The target is phosphoglycerate mutase from Lachnospiraceae, possibly only one domain of it; enzymes of this name move a phosphate group between positions on phosphoglycerate, a step in sugar breakdown. Its sequence: MKIFIMRHGETDFNQAHRLQGQKDIPLNENGRDQARLAAEEFRQRGILFNRVISSPLFRARETAKIVSRQEDMEIFNSLMEIDFGRYEGIKYEDIDENMRNFFHDPQKFIPMRKMESYTHLFERISHFLDWLKQLEGEGNLLILSHGAAIHAMMNQIYQLKLYDFWKQPIGNCGYFVVEIQDGQFRVVEENFRDGKNNYLKK

The binder is a nanobody, a single antibody domain that reads its target mostly through three loops, CDR1, CDR2 and CDR3. The starting sequence: EVQLVESGGGLVQTGGSLRLSCTASGSISDFLVMGWYRQVPGTQYELVAGILDDDETTYEDSVKGRFTISRDNAKNTLYLQMNSLKPEDTGMYYCAGLRFGEKEFSWGQGTQVTVSS

This is the structural model for those sequences.
Amino acid sequence: MKIFIMRHGETDFNQAHRLQGQKDIPLNENGRDQARLAAEEFRQRGILFNRVISSPLFRARETAKIVSRQEDMEIFNSLMEIDFGRYEGIKYEDIDENMRNFFHDPQKFIPMRKMESYTHLFERISHFLDWLKQLEGEGNLLILSHGAAIHAMMNQIYQLKLYDFWKQPIGNCGYFVVEIQDGQFRVVEENFRDGKNNYLKK
Amino acid sequence: EVQLVESGGGLVQTGGSLRLSCTASGSISDFLVMGWYRQVPGTQYELVAGILDDDETTYEDSVKGRFTISRDNAKNTLYLQMNSLKPEDTGMYYCAGLRFGEKEFSWGQGTQVTVSS
């Protein structure tokens, strides 16, 4: 079984360089086009998805629907984006040093004003990955999630330290593919689509 | 400009206690968040404990249950009570905070904590 872990397509908040957490922002038209291109690339490779899992947020669900060409999907709240709390919607250029630390020096970050901590993000993502390791079957699984949530998955799967959390950017509709071997993840493909909507490139 | 000055560091044996103090030249009630950071020479700073303007606190996992951050607005002072100290707690401890309306942290000069075996 191959497991495709994908970031949702572009939204207006991504285009405007605004922090986007759990506010339910839809794809913009470019984001829908990105998802259609990904769907066509998978079709040309003969890749069909037997199972689709998504964050409950609309941008992730809409991306999953377009990429998989399916309406039926399983929803996991653990796949939601980090809760930015009172930082939600702030432009990246206007963030304070605490939020700059979140992206550039994670060990210095203080979760404030209802923002989710790295610890809480890692805990809910760890629970999801533990469940995922127990799946059996053949074919292809598609998982749709968000920037920070996918970085938390990558942190665990690639066994990165916290200071490397943001080291490998993932663009809109960027993804990587894992298999489960002897109860552990093994990365078999990377297509991160390093894009202009990456918080770490500013 | 607000100045932060730390005190209370020193040499202590394993299992001992210290109380760090951080006195501000201005009102600490104007800070959205304050915290204690520590650094082992040649490494980056790491957060030890933080406290918000509503007194909600956060702690690094390795210090939970041993360290307590608190503040006294009347004395313009932030505290870190450090109990059950371990050699791993050795480092330079810094007070820092982000004031309302500012984008940059204010930092103290640091106070050395050394925990002997």

Both chains are numbered sequentially, so the nanobody numbers follow no antibody scheme.

The site on the target joins two kinds of surface. One is a largely helical stretch from E93 to N101, rich in acids (E93, D94, D96, E97) but also holding R100. The other runs from Q107 to R113, where K108 leads into a greasy loop of I110, P111 and M112, closed by R113. R86 and Y87 lie at the edge.

In the starting design, CDR3 covers the first surface: the binder's F105 packs on the target's E97 and N98, K103 pairs backbone to backbone with E97, and E104 forms a salt bridge with R100. CDR1 and CDR2 cover the greasy loop, with L32, V33 and L52 all on M112. Framework residues Y37, Y45 and L47 add contacts around K108 and I110.

Everything said here about binding is read from predicted structures; no one has measured any of it.

What happens if the starting design, which is also the first working design, takes G50M + F105K? Predicted binding is reduced, and the working design stays as it is. G50, in CDR2, has no steady contact with the target. F105, in CDR3, packs on the target's E97, N98 and I110, and its backbone hydrogen-bonds to E97. With both swaps, the model finds no reliable placement for either residue. Lysine lacks the flat aromatic ring that packs there, which may be part of the reason, but the swaps are not separated.

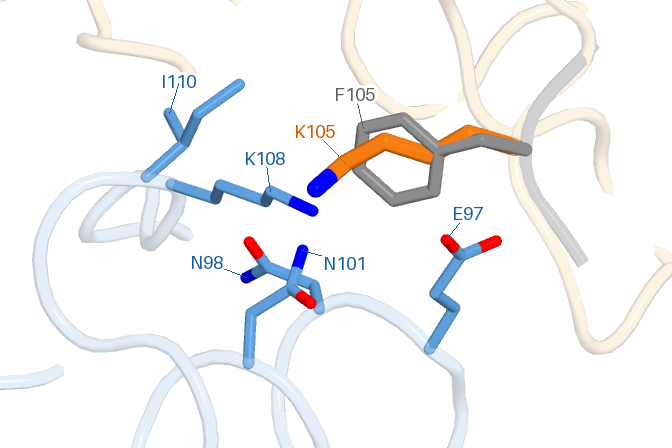
Close-up of F105K laid onto the earlier design's pose, with the old side chain gray, the new one orange, and the target's E97, N98, N101, K108 and I110 blue. Only one of the repeated predictions is pictured each time, with dashes for its possible hydrogen bonds; some don't hold up in repeat predictions, and the text doesn't count them.

How does the same working design respond to G50I + L52F, both in CDR2? It is inferior by the score, so neither swap is kept. L52 packs on the target's M112 beforehand; afterward neither position is placed with confidence. Phenylalanine is greasy too, so lost greasiness is not the explanation. Added bulk at both positions may be.

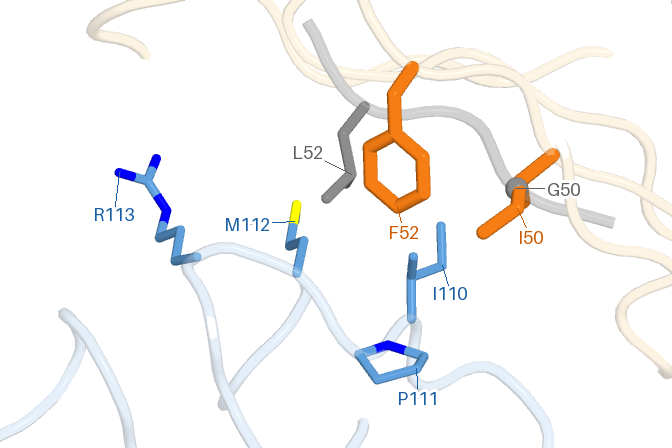
Close-up of L52F and G50I near the target's I110, P111, M112 and R113.

What if two leucines become polar, L52N + L98Q? The predicted effect is strongly positive, and this becomes the working design, carrying N52 and Q98 forward. In CDR2, L52 packs on the target's M112, whereas the N52 side chain hydrogen-bonds to the backbone of P111. In CDR3, residue 98 packs on the target's D96 before and after. D54 now packs on R113, while Y45 loses K108 and L47 loses its backbone pairing with Q107. A polar side chain probably suits the exposed backbone at P111 and the charged D96 better than leucine does, though the two swaps share the credit.

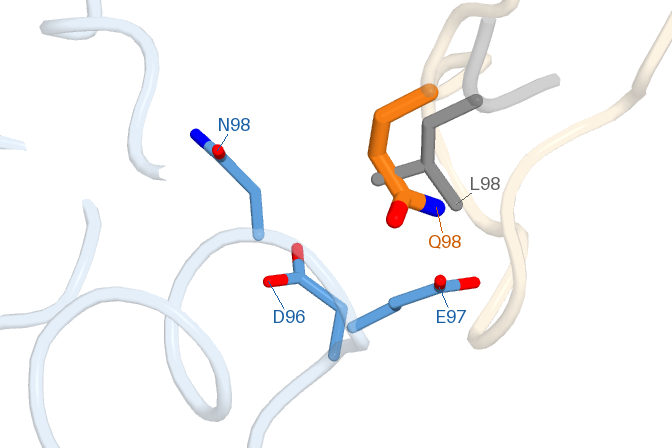
Close-up of L98Q beside the target's D96, E97 and N98.

Can the new working design accept N52I + F105S? These swaps are predicted to weaken binding severely, and they are dropped. N52 gives up its side-chain bond to the P111 backbone, F105 gives up its packing on the target's E97 and N98, and neither new residue is confidently placed. Isoleucine has no polar group to make that bond and serine is far smaller than phenylalanine, so either could contribute.

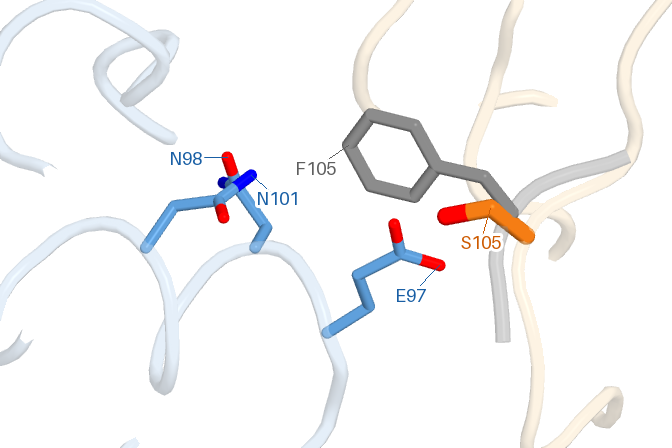
Close-up of F105S laid onto the earlier design's pose, beside the target's E97, N98 and N101.

Would closer relatives do, as in N52D + F105Y? Together they are predicted to be highly deleterious, and the working design is unchanged. Again the model settles on no position for either residue. Tyrosine keeps the aromatic ring, and aspartate is about the size of asparagine but negatively charged. That new charge may be what the P111 site resists, although this pair cannot prove it.

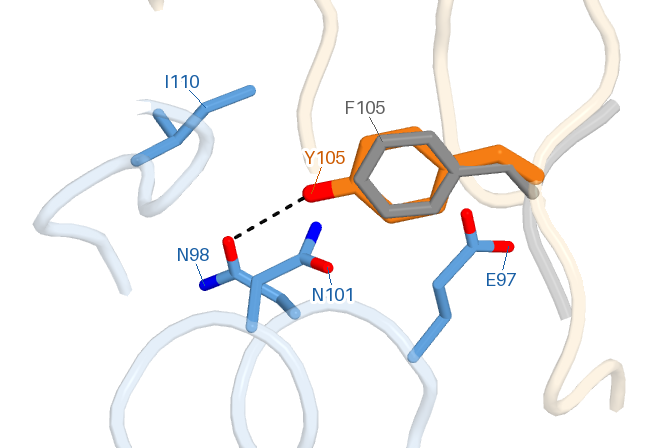
Close-up of F105Y near the target's E97, N98, N101 and I110.

What do M34W in CDR1 and K103H in CDR3 do as a pair, M34W + K103H? By the score the design is far inferior, and it is set aside. Residue 34 makes only light contact with the target's I110 either way. K103 has more to lose: its side chain hydrogen-bonds to the backbone of D94, and histidine does not reproduce that, though the backbone pairing with E97 survives. The missing bond is a plausible contributor, not an isolated cause.

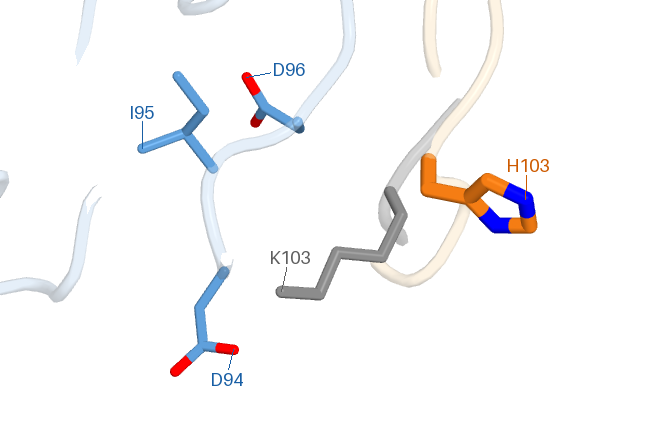
Close-up of K103H near the target's D94, I95 and D96.

And if K103 turns greasy while F105 shrinks, K103L + F105S? Predicted binding is greatly reduced, and the working design stands. The contacts of K103 with the target's D94 and E97, and those of F105 with E97 and N98, are no longer confidently modelled. Leucine has neither charge nor polar group to offer this acidic stretch, which probably hurts, but serine changes the same loop at the same time.

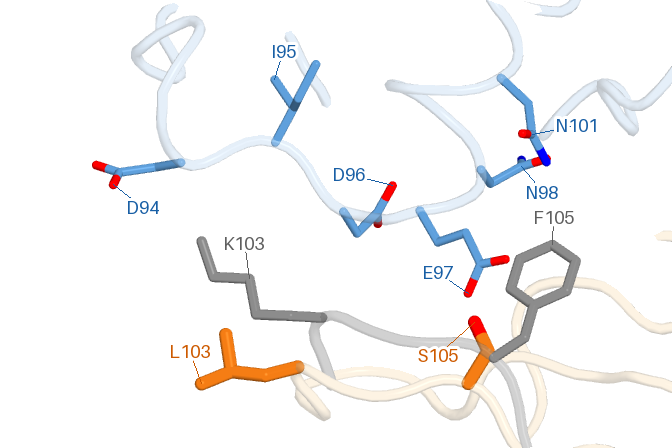
Close-up of K103L and F105S laid onto the earlier design's pose, with the target's D94, I95, D96, E97, N98 and N101.

What about L32Y in CDR1 with T58A in CDR2, L32Y + T58A? The pair is predicted to be neutral, and the working design is kept. L32 packs on the target's R86 and M112; Y32 holds M112, loses R86, and hydrogen-bonds to Y87 and D96. Residue 58 packs on P111 with either side chain. The tyrosine seems to trade one set of contacts for another of similar worth.

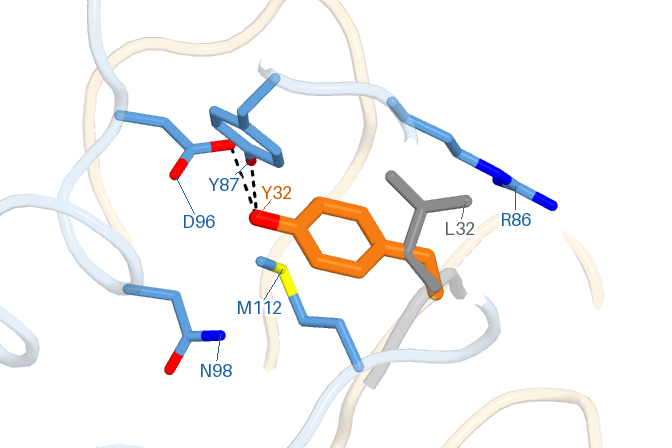
Close-up of L32Y with the target's R86, Y87, D96, N98 and M112.

How does G35D + N52P fare, one swap in CDR1 and one in CDR2? It is predicted to weaken binding sharply, and neither swap is adopted. G35 only brushes the target's I110, while N52 bonds to the P111 backbone; both residues lose any dependable placement. Proline's side chain cannot form that hydrogen bond, a likely part of the problem, with the new charge at 35 as another candidate.

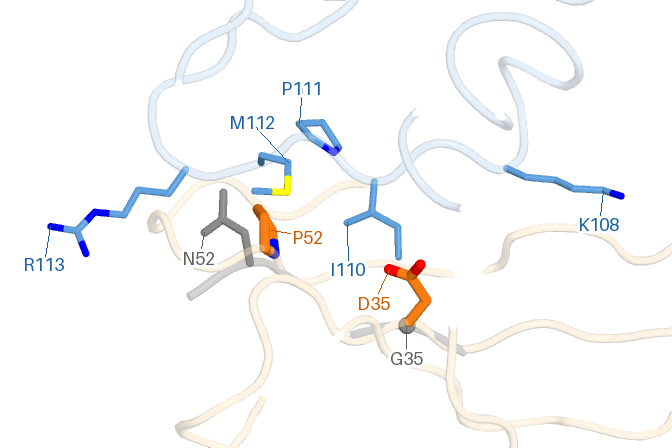
Close-up of N52P and G35D laid onto the earlier design's pose, near the target's K108, I110, P111, M112 and R113.

What follows from V33G + N52E? A strongly negative predicted effect, so the working design does not change. V33, in CDR1, packs on the target's N98, I110 and M112, and N52 holds the P111 backbone. Neither contact is confidently retained. Glycine has no side chain to fill the greasy spot, which may matter as much as the longer, charged glutamate.

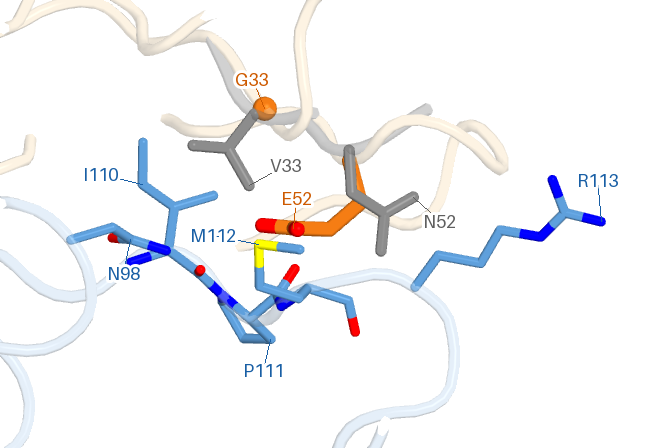
Close-up of N52E and V33G laid onto the earlier design's pose, near the target's N98, I110, P111, M112 and R113.

Does keeping the positive charge help, as in K103R + F105N? The design is far inferior by the score, and the swaps are discarded. Both CDR3 residues lose their confident placement against the target's D94, E97 and N98. Since arginine is as positive as lysine, charge alone does not appear to be enough here; which swap does the harm is left open.

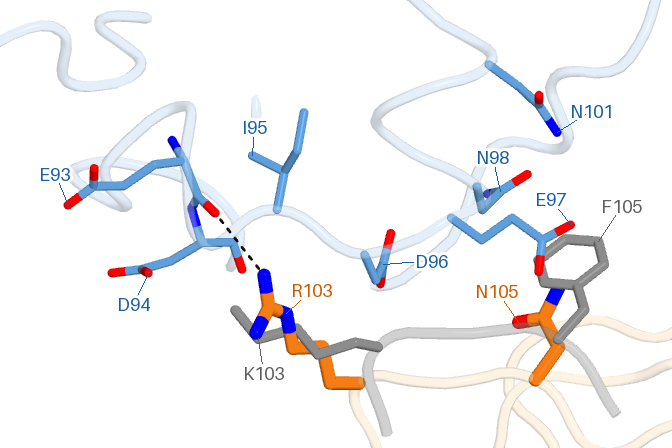
Close-up of K103R and F105N near the target's E93, D94, I95, D96, E97, N98 and N101.

What if two lightly used positions grow, G35S + F100W? The pair is predicted to be severely deleterious, leaving the working design in place. G35 barely meets the target's I110, and F100, in CDR3, barely meets R86. Such slight contacts do not explain so large a drop. Added bulk that upsets the loops is one possibility.

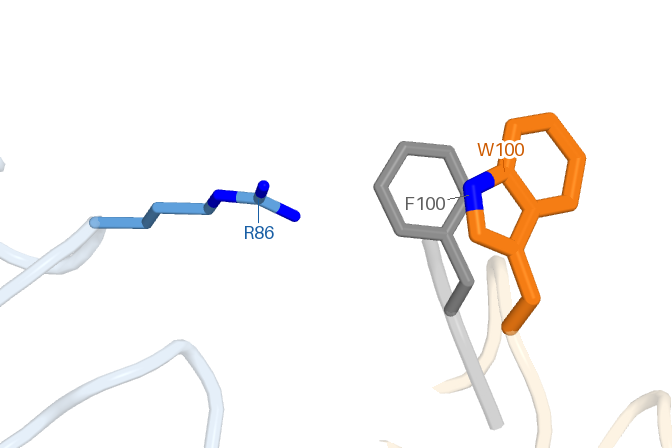
Close-up of F100W beside the target's R86.

Can CDR3 take F105N again, this time with Q98T, as Q98T + F105N? Predicted binding is essentially unchanged, and the working design remains. T98 still packs on the target's D96. N105 keeps its backbone bond to E97 and its packing there, but loses N98. Elsewhere, D53 gains a salt bridge with R113 and K103 a side-chain bond to the E93 backbone, while L32 loses M112 and Y37 loses I110. As N105 is tolerated here, K103R looks the likelier source of trouble in the previous pair.

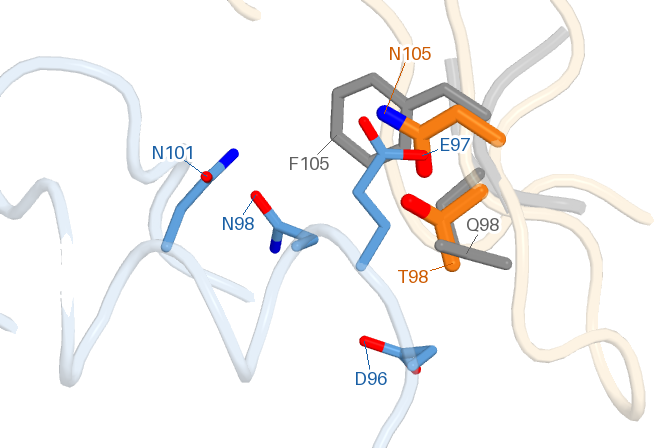
Close-up of F105N and Q98T near the target's D96, E97, N98 and N101.

How do two conservative swaps behave, L32I + D53E? The score barely separates this design from the working one, which is retained. I32 keeps the target's M112 but loses R86. In CDR2, D53 packs on R113, and E53 does so too while forming salt bridges with R86 and R113. Keeping the negative charge beside these arginines probably helps preserve the balance.

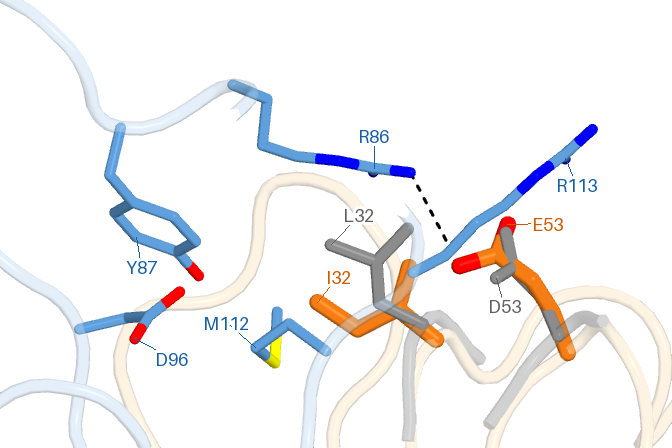
Close-up of L32I and D53E near the target's R86, Y87, D96, M112 and R113.

What does L32D + K103Q bring? Predicted binding is reduced, and the working design holds. D32 still packs on the target's M112 and adds a salt bridge with R113. The Q103 side chain bonds to the backbones of D94 and D96, and the pairing with E97 persists. But Y37 loses I110, T58 loses P111, and D54 exchanges its packing on R113 for a salt bridge with K114. The new polar contacts may not repay the lost packing.

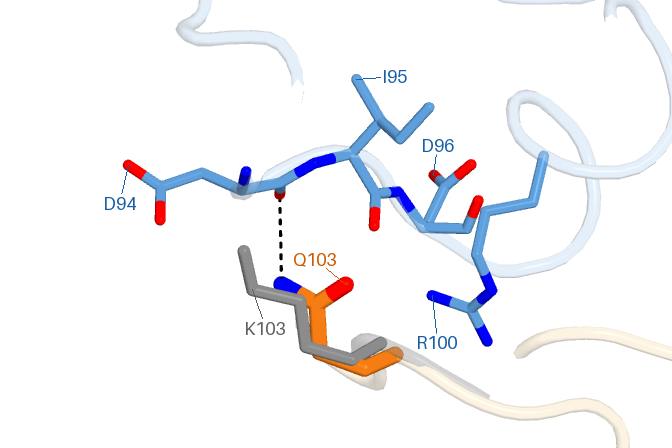
Close-up of K103Q near the target's D94, I95, D96 and R100.

And N52L + E104R, which restores one starting residue and reverses a charge? It is predicted to weaken binding drastically, and it goes no further. N52 loses its bond to the P111 backbone, E104 loses its salt bridge with the target's R100, and neither replacement is reliably placed. The starting design held its pose with L52, so suspicion falls more on R104, which sets like charges together at R100.

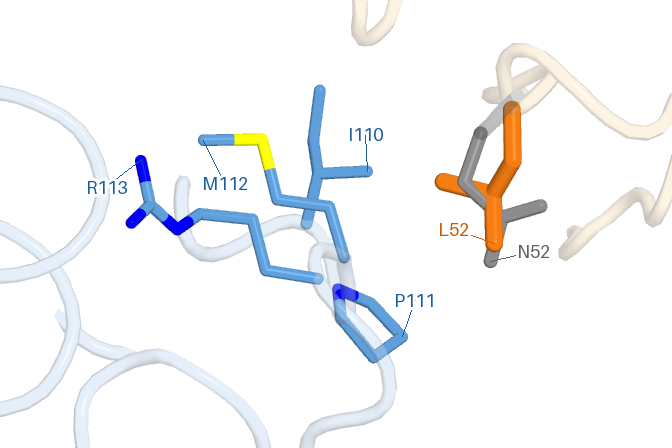
Close-up of N52L near the target's I110, P111, M112 and R113.

Is one extra carbon at position 52 acceptable, in N52Q + E102H? The predicted effect is strongly negative, and the working design stays. Yet the Q52 side chain still bonds to the P111 backbone and adds packing on M112. E102, in CDR3, only grazes the target's D96, and H102 has no steady contact. D54 loses R113, but L47, K103 and F105 all gain contacts. The contacts do not explain this result.

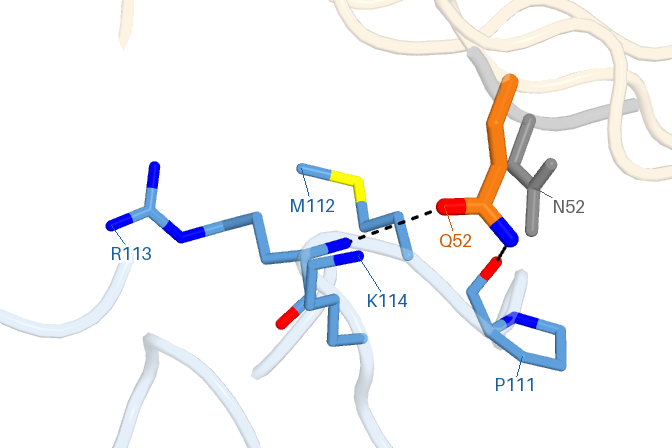
Close-up of N52Q near the target's P111, M112, R113 and K114.

What if two side chains are trimmed, T58S + F100V? The design is superior by the score, a plain gain rather than a large one, and it becomes the working design, with S58 and V100 carried forward. S58 packs on the target's P111 just as T58 does. V100 gives up F100's faint contact with R86. Y45 regains K108, D53 gains a salt bridge with R113, and K103 a side-chain bond to the E93 backbone, while L32 loses M112. Smaller side chains may let neighbors settle better, but neither swap can be credited alone.

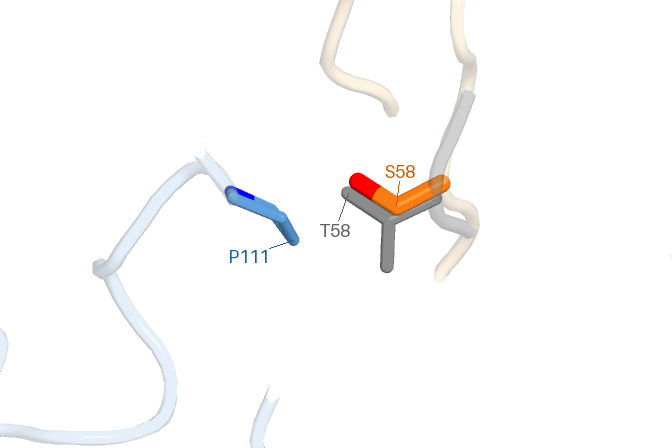
Close-up of T58S beside the target's P111.

This last working design is the best overall, and is predicted to be far superior to the start. It carries L52N, T58S, L98Q and F100V: EVQLVESGGGLVQTGGSLRLSCTASGSISDFLVMGWYRQVPGTQYELVAGINDDDETSYEDSVKGRFTISRDNAKNTLYLQMNSLKPEDTGMYYCAGQRVGEKEFSWGQGTQVTVSS

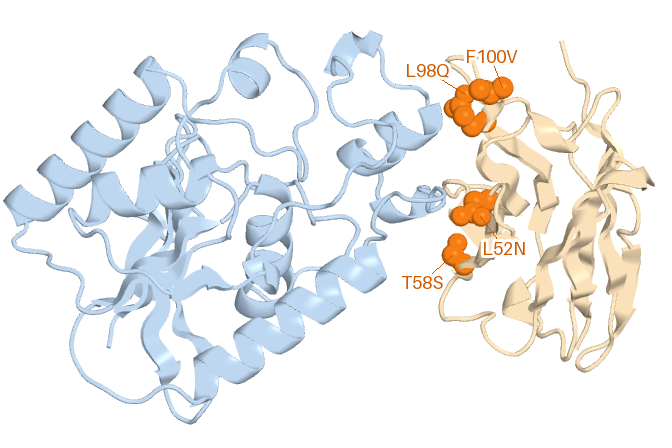
The whole final complex, with the target pale blue, the binder pale orange, and the side chains that differ from the start shown as orange spheres.

What, then, does this target want from a binder? The predictions favor a CDR3 that answers the acidic helical stretch with polar and positive groups. K103 is the residue to keep: its side chain reaches the backbone of E93, its backbone pairs with E97, and histidine, leucine, arginine and glutamine all come in designs that score worse, though always beside a second swap. E104 suits R100, and reversing its charge is a poor bet. Position 98 favors a polar side chain; glutamine arrives with the largest gain, and threonine seems to serve about as well. F105 is best left alone, since lysine, serine and tyrosine appear only in losing pairs, yet asparagine is tolerated once, so an aromatic ring is not strictly required.

Against the loop from I110 to R113, the predictions favor asparagine at 52, bonded to the P111 backbone. Every replacement tried there scores worse, always in company, and glutamine does so even with the bond intact. V33 should stay greasy to pack on I110 and M112, a lesson resting on one paired swap. A small residue is enough at 58, and a negative one at 53 suits R113. Position 32 is forgiving of leucine, isoleucine or tyrosine, with aspartate more doubtful.

What to avoid is bulk or charge at glycines 35 and 50, and a large side chain at 100, where valine does well and tryptophan sits in a failing pair. Above all, a contact kept is not a guarantee: Q52 keeps its bond, and its design still falls far behind.